# Substitutions at the interface of a minibinder with a KTSC domain-containing protein

The target is a KTSC domain-containing protein with the sequence: MERKSVKSSKVKSIGYDEDTCILEVEFNNSSIYHYHGVPLKLYNRLMNDSSKGRFMKNKIRYKYKNSCIKK

The starting design is an 84-residue minibinder with the sequence: SENEFIRVFRQNGGDPAAAAQLIERRIRQDPDHPTFAGVVDLFEQLSRAQLREMLRLVERLARRFPRVESLRFMIEDVRERLNQ

Backbone model:
Amino acid sequence: MERKSVKSSKVKSIGYDEDTCILEVEFNNSSIYHYHGVPLKLYNRLMNDSSKGRFMKNKIRYKYKNSCIKK
Amino acid sequence: SENEFIRVFRQNGGDPAAAAQLIERRIRQDPDHPTFAGVVDLFEQLSRAQLREMLRLVERLARRFPRVESLRFMIEDVRERLNQ
């Protein structure tokens, strides 16, 4: 999955697959997570939000099933 | 819809242990991919004393369920709130 680099104190890059609705997030500690069932609208909101770390915590981290792909 | 974490917390006299029991129930219902929608809203409403108790409870859960990564996120979240 291709990721776009972002400016954030906690998030390094973000990718999204519209066909699978999987959000892939690389954190600055090099961990990578998949979040399942994330709507395209929510991905677009994340990419436009000025505080991506807070957005992840408040809107995504606890609401969507997730798996760690790389620690 | 009503936030279940806030509801059980309030119904039990503002006791963080009621929220911890709900966290454990959600883990047992889906051990591989539990979700905890609304838990951040609960943390925002806790006093500092209640946050300290919540931290102890979640740390205990994390020892019992070491593969549930959301528990580590909760510990970080609560610790950040206590440092403010």

The site combines a helical stretch of the target, carrying K57, R61, Y62 and K63, with the strand residues Y33 and K65 and the loop residues K10 and K71. It thus offers aromatic rings among many positive charges. In the starting design, a binder loop (H33, T35, F36, A37) lies along target Y62, K63 and K65. Binder V39 and V40 in helix 3, and S70, F73 and M74 in helix 5, gather around target Y62. Helix 5 also pairs E69 with target K71 and E80 with target K10 and K57, while its R81 sits near the like charge of K57.

Nothing here is measured: all structures and effects on binding are computational predictions. Each mutant is made from the running best and compared with it.

(1) The substitution M to Y at position 74 appears, in the prediction, to impair binding severely. In helix 5, the methionine rests against target Y62 and hydrogen-bonds to it through its backbone. With tyrosine, the binder cannot be placed reliably. A rigid, bulky ring may fit poorly where a flexible side chain can adapt.

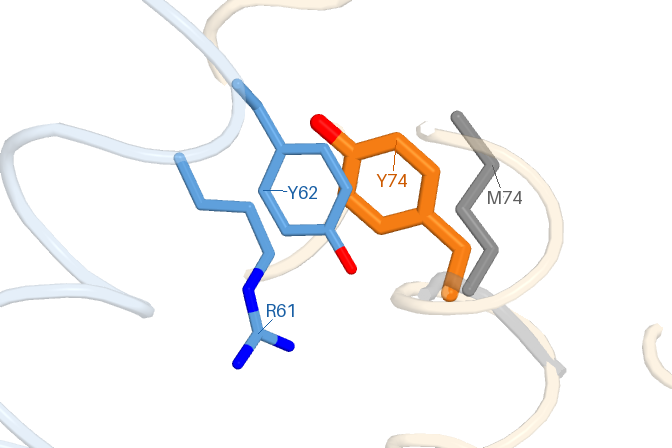
M to Y at position 74, overlaid on the earlier pose, with the old side chain in gray, the new one in orange and target R61 and Y62 in blue. These views use one predicted model apiece and draw its polar contacts as dashes; the text follows the consensus of the predictions, so the two can differ.

(2) Binding is next assessed for S to D at position 70; the mutant is predicted to bind about as strongly as the running best. This helix 5 aspartate keeps the serine's contact with target Y62 and adds a hydrogen bond to target N66, while binder D77 gains a salt bridge with target K57. The added contacts do not explain the level outcome, and the serine stays.

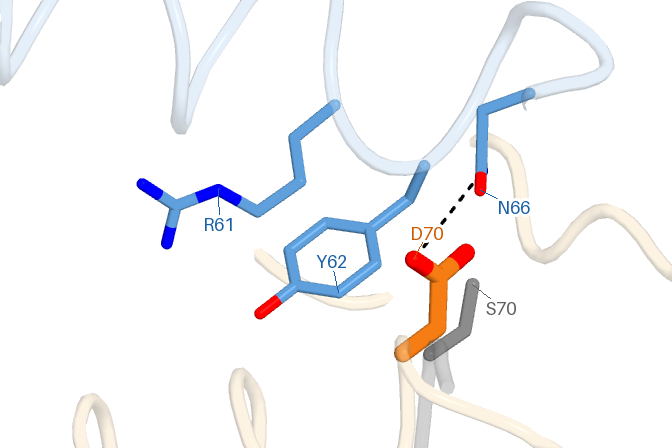
S to D at position 70, with target R61, Y62 and N66.

(3) Of the running best and the mutant with A to Y at position 37 and F to E at position 73, the better predicted binder is the running best, by far. Binder A37, in the loop, shares a main-chain hydrogen bond with target Y62 and touches K63. Binder F73 lies against target Y33, R61 and Y62. The mutant has no dependable binding mode, and either crowding at the loop or a charge in place of the ring could be responsible.

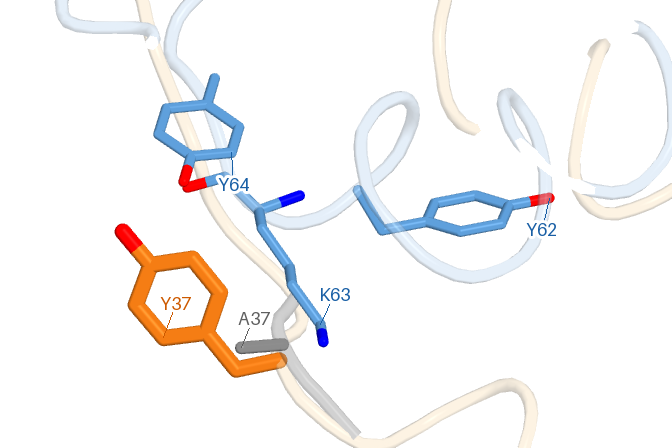
A to Y at position 37, overlaid on the earlier pose, with target Y62, K63 and Y64.

(4) For E to D at position 69, the computed consequence is that binding improves. The shorter acid in helix 5 retains the hydrogen bond to target Y33 and the salt bridge with target K71, and now also packs against Y33. Removing a methylene group plausibly allows a closer fit without sacrificing the charge. This mutant becomes the running best.

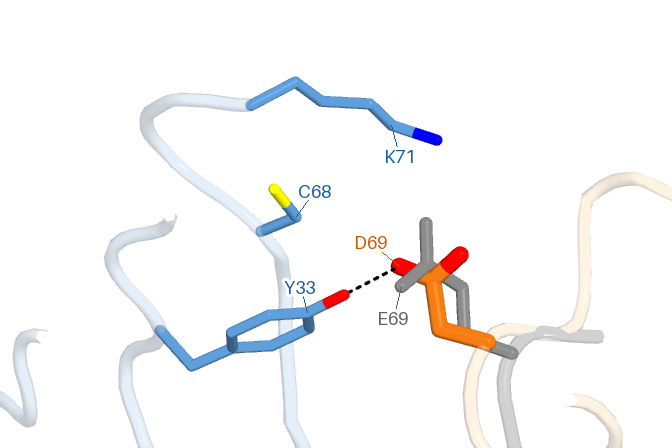
E to D at position 69, with target Y33, C68 and K71.

(5) Together, E to S at position 44 and E to Q at position 80 appear to impair predicted binding greatly. Binder E44, in helix 3, has no persistent contact with the target, and E80 only grazes target K10 and K57 in the running best. Such slight contacts hardly explain why no credible complex emerges. One possibility is that losing negative charge weakens the attraction to a basic site.

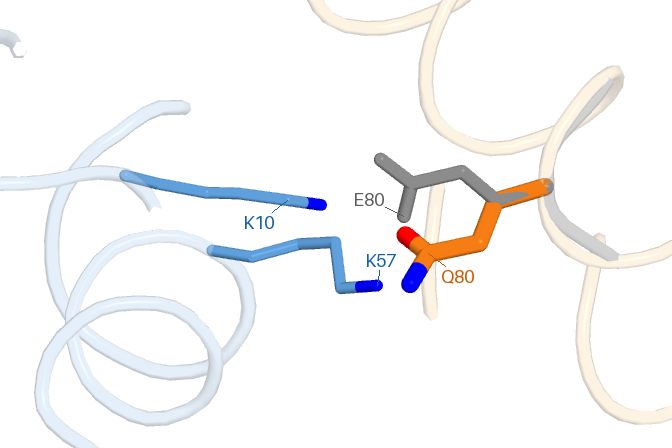
E to Q at position 80, overlaid on the earlier pose, with target K10 and K57.

(6) When F to S at position 73 is assessed, the mutant is predicted to bind far less strongly than the running best. The phenylalanine spans target Y33, R61 and Y62, and its backbone hydrogen-bonds to Y62. The mutant finds no settled position, probably because serine is too short to reach across this surface.

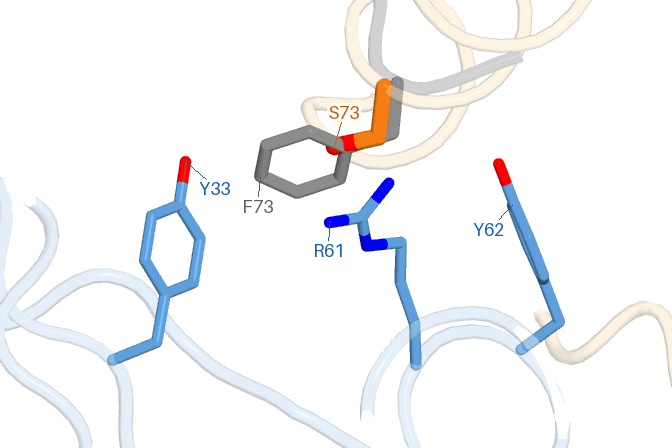
F to S at position 73, overlaid on the earlier pose, with target Y33, R61 and Y62.

(7) Between the running best and the mutant with S to V at position 70 and F to Q at position 73, the better predicted binder is the mutant, by a wide margin. The valine keeps the contact with target Y62 and extends it to N66. The glutamine gives up target Y62, but still lies against Y33 and R61 and forms hydrogen bonds to target Y35 and R61. Nearby, binder D69 now bonds to target Y33 through its backbone instead of its side chain, touches target C68 and hydrogen-bonds to that residue's backbone. Binder A37 loses contact with target K63, and binder R81 is no longer close to target K57. Valine plausibly adds nonpolar packing while glutamine combines reach with polar bonding, but their shares cannot be separated. Both are carried forward with D69.

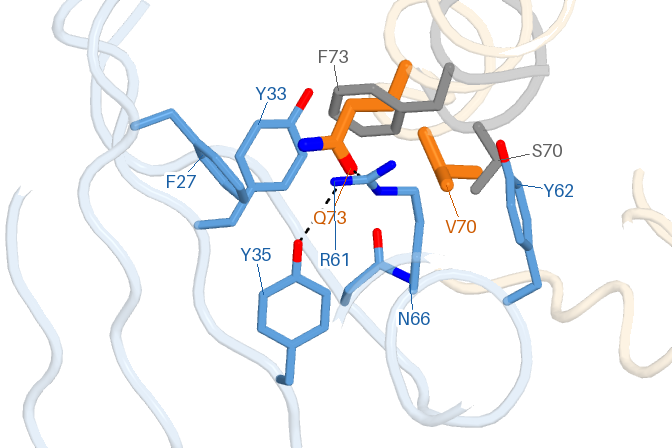
S to V at position 70 and F to Q at position 73, with target F27, Y33, Y35, R61, Y62 and N66.

(8) The modelled consequence of V to L at position 40 with D to Q at position 77 is that binding worsens sharply. Binder V40 sits against target K57 and Y62. Binder D77, in helix 5, touches target K57, forms a salt bridge with R61 and hydrogen-bonds to Y62. The mutant's placement is uncertain. Leucine may overfill the space and glutamine cannot keep the salt bridge, so either could account for the loss.

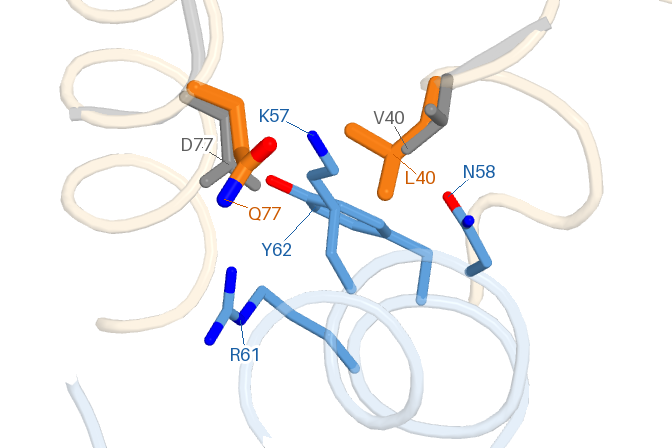
V to L at position 40 and D to Q at position 77, overlaid on the earlier pose, with target K57, N58, R61 and Y62.

(9) Combining D to Y at position 69 with E to K at position 80 appears to weaken computed binding greatly. The tyrosine still touches target Y33, but the hydrogen bond to it and the contacts with target C68 are gone. At position 80, a salt bridge with target K10 gives way to neighbouring positive charges. Binder Q73 also loses its hydrogen bonds to target Y35 and R61, suggesting that the disturbance spreads along helix 5.

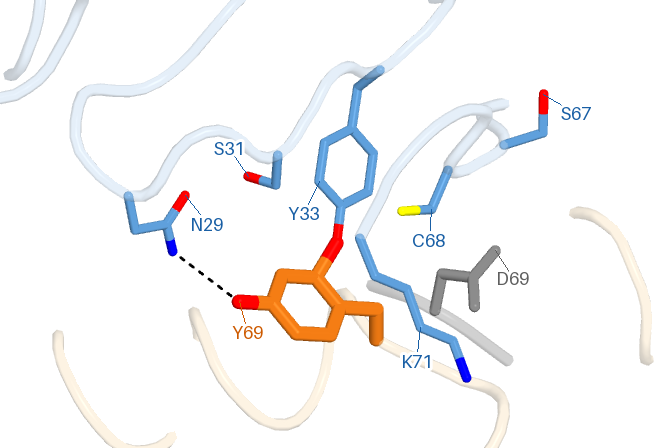
D to Y at position 69, with target residues including Y33, S67, C68 and K71.

(10) Assessed alone, E to Q at position 80 gives a mutant expected to bind far less strongly than the running best. The glutamate forms a salt bridge with target K10, whereas the glutamine mutant yields no reliable complex. Because the side chains are nearly the same size, the result points to the charge as the important property.

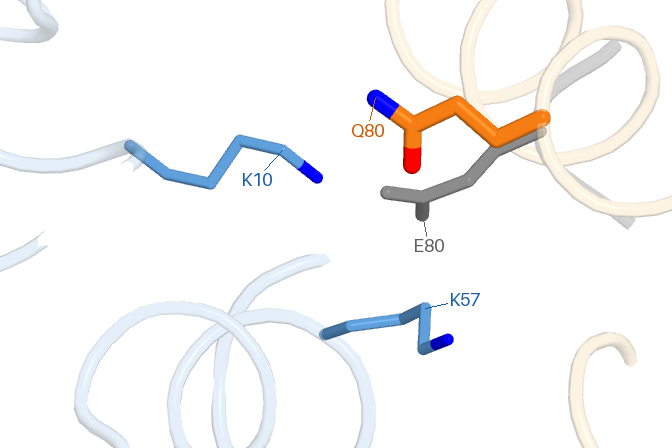
E to Q at position 80, overlaid on the earlier pose, with target K10 and K57.

(11) Of the running best and the mutant with D to E at position 69 and D to S at position 77, the prediction strongly favors the running best. Binder D69 fits against target Y33 and C68, and binder D77 engages target K57, R61 and Y62. The mutant's contacts cannot be assigned with confidence. Glutamate is already the poorer residue at position 69 in an earlier background, and serine removes the charge that pairs with R61, so both may contribute.

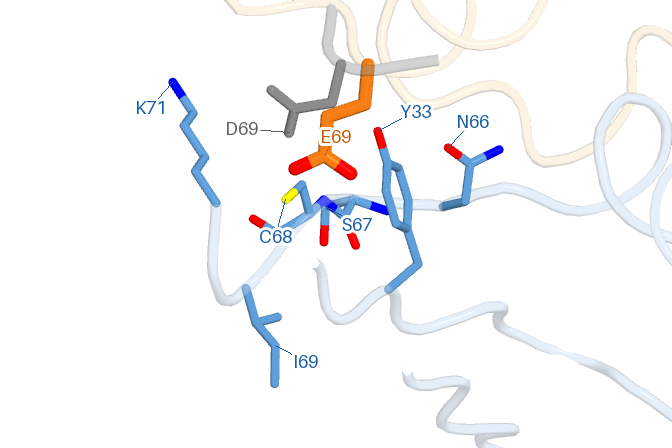
D to E at position 69, overlaid on the earlier pose, with target residues including Y33, N66, C68 and K71.

(12) For T to E at position 35 with Q to S at position 73, the predicted consequence is much weaker binding. Binder T35, in the loop, lies along target K63, Y64 and K65, while binder Q73 reaches target Y33, Y35 and R61. No well-defined complex results, although an acid might seem suited to the nearby lysines. Serine's short reach would agree with mutant 6, but the effect of the loop substitution is not isolated.

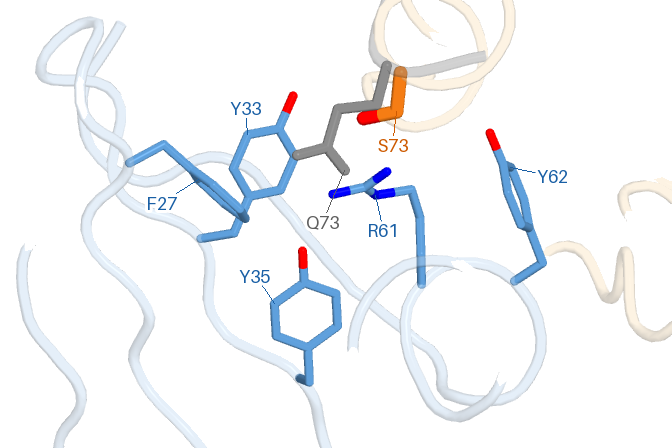
Q to S at position 73, overlaid on the earlier pose, with target F27, Y33, Y35, R61 and Y62.

(13) The pairing of D to E at position 69 with Q to D at position 73 appears to impair modelled binding severely. The first lengthens the side chain beside target Y33 and C68, and the second shortens and charges the one bonded to target Y35 and R61. The binder's position becomes unclear. Aspartate could in principle pair with the arginine, but it may lack the reach, and its side chain cannot donate a hydrogen bond as an amide does.

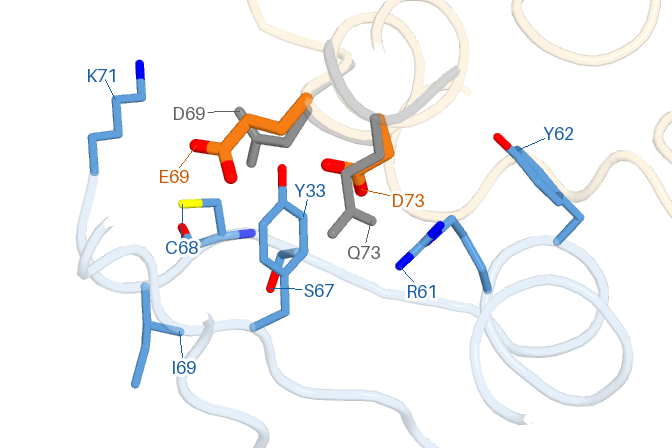
D to E at position 69 and Q to D at position 73, overlaid on the earlier pose, with target residues including Y33, R61, Y62 and C68.

(14) Binding is assessed for D to K at position 69 with M to V at position 74; the mutant is predicted to bind much less strongly than the running best. The original residues contact target Y33 and C68, and target Y62, respectively, and no trustworthy arrangement replaces theirs. Lysine may be repelled by target K71, while the short, branched valine may cover Y62 poorly and is less suited to a helix than methionine.

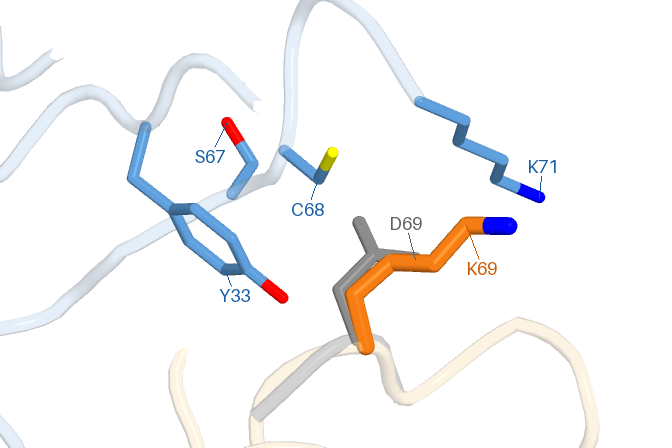
D to K at position 69, overlaid on the earlier pose, with target Y33, S67, C68 and K71.

(15) Between the running best and the mutant with T to D at position 35 and Q to F at position 73, the far better computed binder is the running best. Aspartate replaces the threonine lying along target K63 to K65, and phenylalanine cannot make the glutamine's hydrogen bonds to target Y35 and R61. The mutant does not dock convincingly. Since earlier designs accommodate F73, the cause may be the loop acid, a poor match between the ring and binder V70, or both.

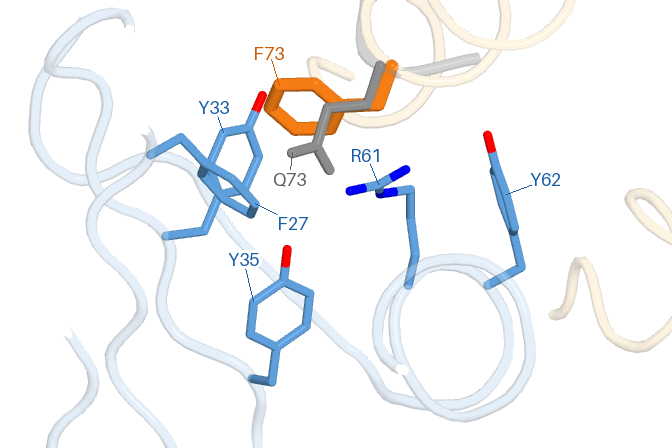
Q to F at position 73, overlaid on the earlier pose, with target F27, Y33, Y35, R61 and Y62.

(16) With F to Y at position 36, the consequence is a steep fall in predicted binding. This loop phenylalanine presses against target Y62, and their main chains share a hydrogen bond. Adding only a hydroxyl leaves the complex unresolved, which suggests that the ring's surroundings offer either no room or no partner for a polar tip.

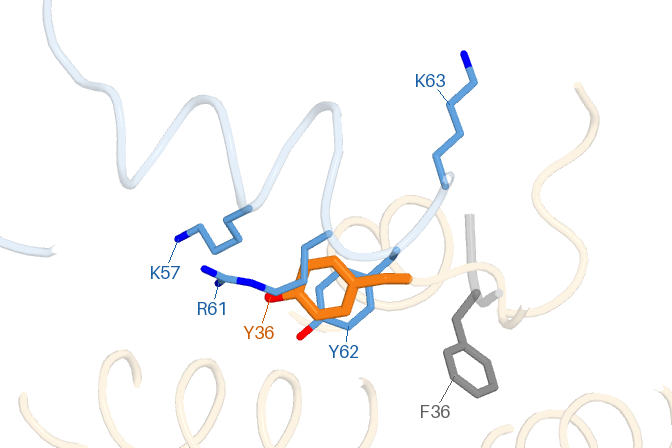
F to Y at position 36, overlaid on the earlier pose, with target K57, R61, Y62 and K63.

(17) The substitution D to V at position 30 appears to impair predicted binding. The loop aspartate forms a salt bridge with target K65, whereas valine makes no lasting contact, and binder T35 also loses its hold on K65. The charge pair probably helps keep that lysine against the loop. The loss is clear, though milder than the others.

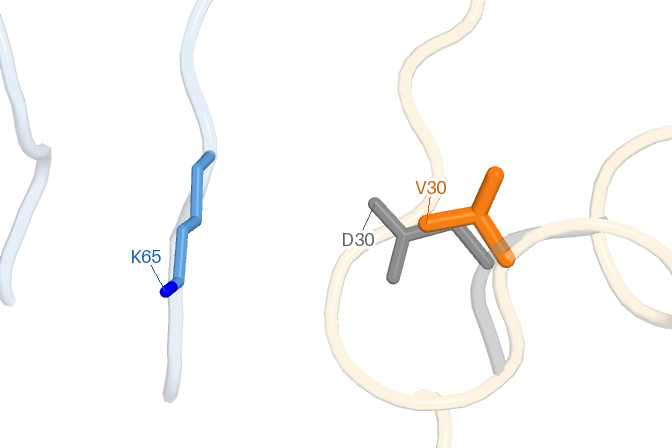
D to V at position 30, with target K65.

The best design overall is mutant 7, which carries E to D at position 69, S to V at position 70 and F to Q at position 73. It is predicted to bind far better than the starting design, and its interface is modelled with confidence.

Its sequence is: SENEFIRVFRQNGGDPAAAAQLIERRIRQDPDHPTFAGVVDLFEQLSRAQLREMLRLVERLARRFPRVDVLRQMIEDVRERLNQ

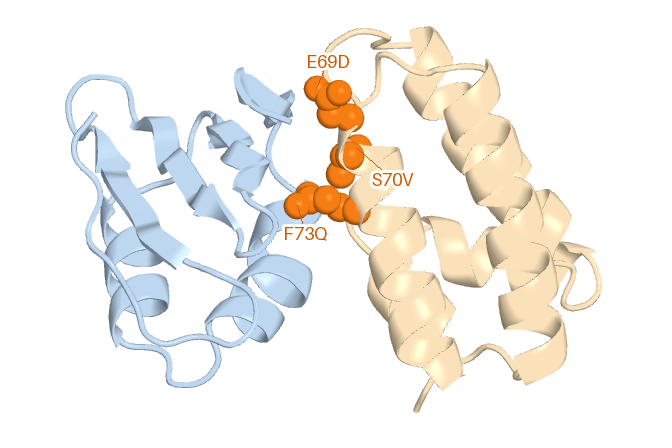
The final complex, with the target in pale blue, the binder in pale orange and the side chains that differ from the start as orange spheres.

Against this target, the predictions favor a binder that surrounds target Y62 with closely fitted nonpolar side chains, here F36, V39, V40, V70 and M74, while its loop bonds to the Y62 main chain. Along helix 5, they favor a short aspartate at position 69 beside target Y33 and C68. At position 73 they favor a side chain long enough to reach target Y33 and R61, the best combination tried being glutamine with valine at position 70. They also favor acids facing the target's basic residues: E80 opposite K10, D30 opposite K65 and, on less direct evidence, D77 opposite R61.

Single substitutions argue against tyrosine at binder positions 36 and 74, serine at position 73, and removal of the charge at positions 30 and 80. Acids at positions 35 and 73, larger residues at 37 and 40, tyrosine or lysine at 69, valine at 74 and neutral residues at 44 and 77 are disfavored only in paired substitutions, so their individual costs remain uncertain. The common theme is a snug nonpolar fit around target Y62, bordered by polar and acidic side chains of suitable length.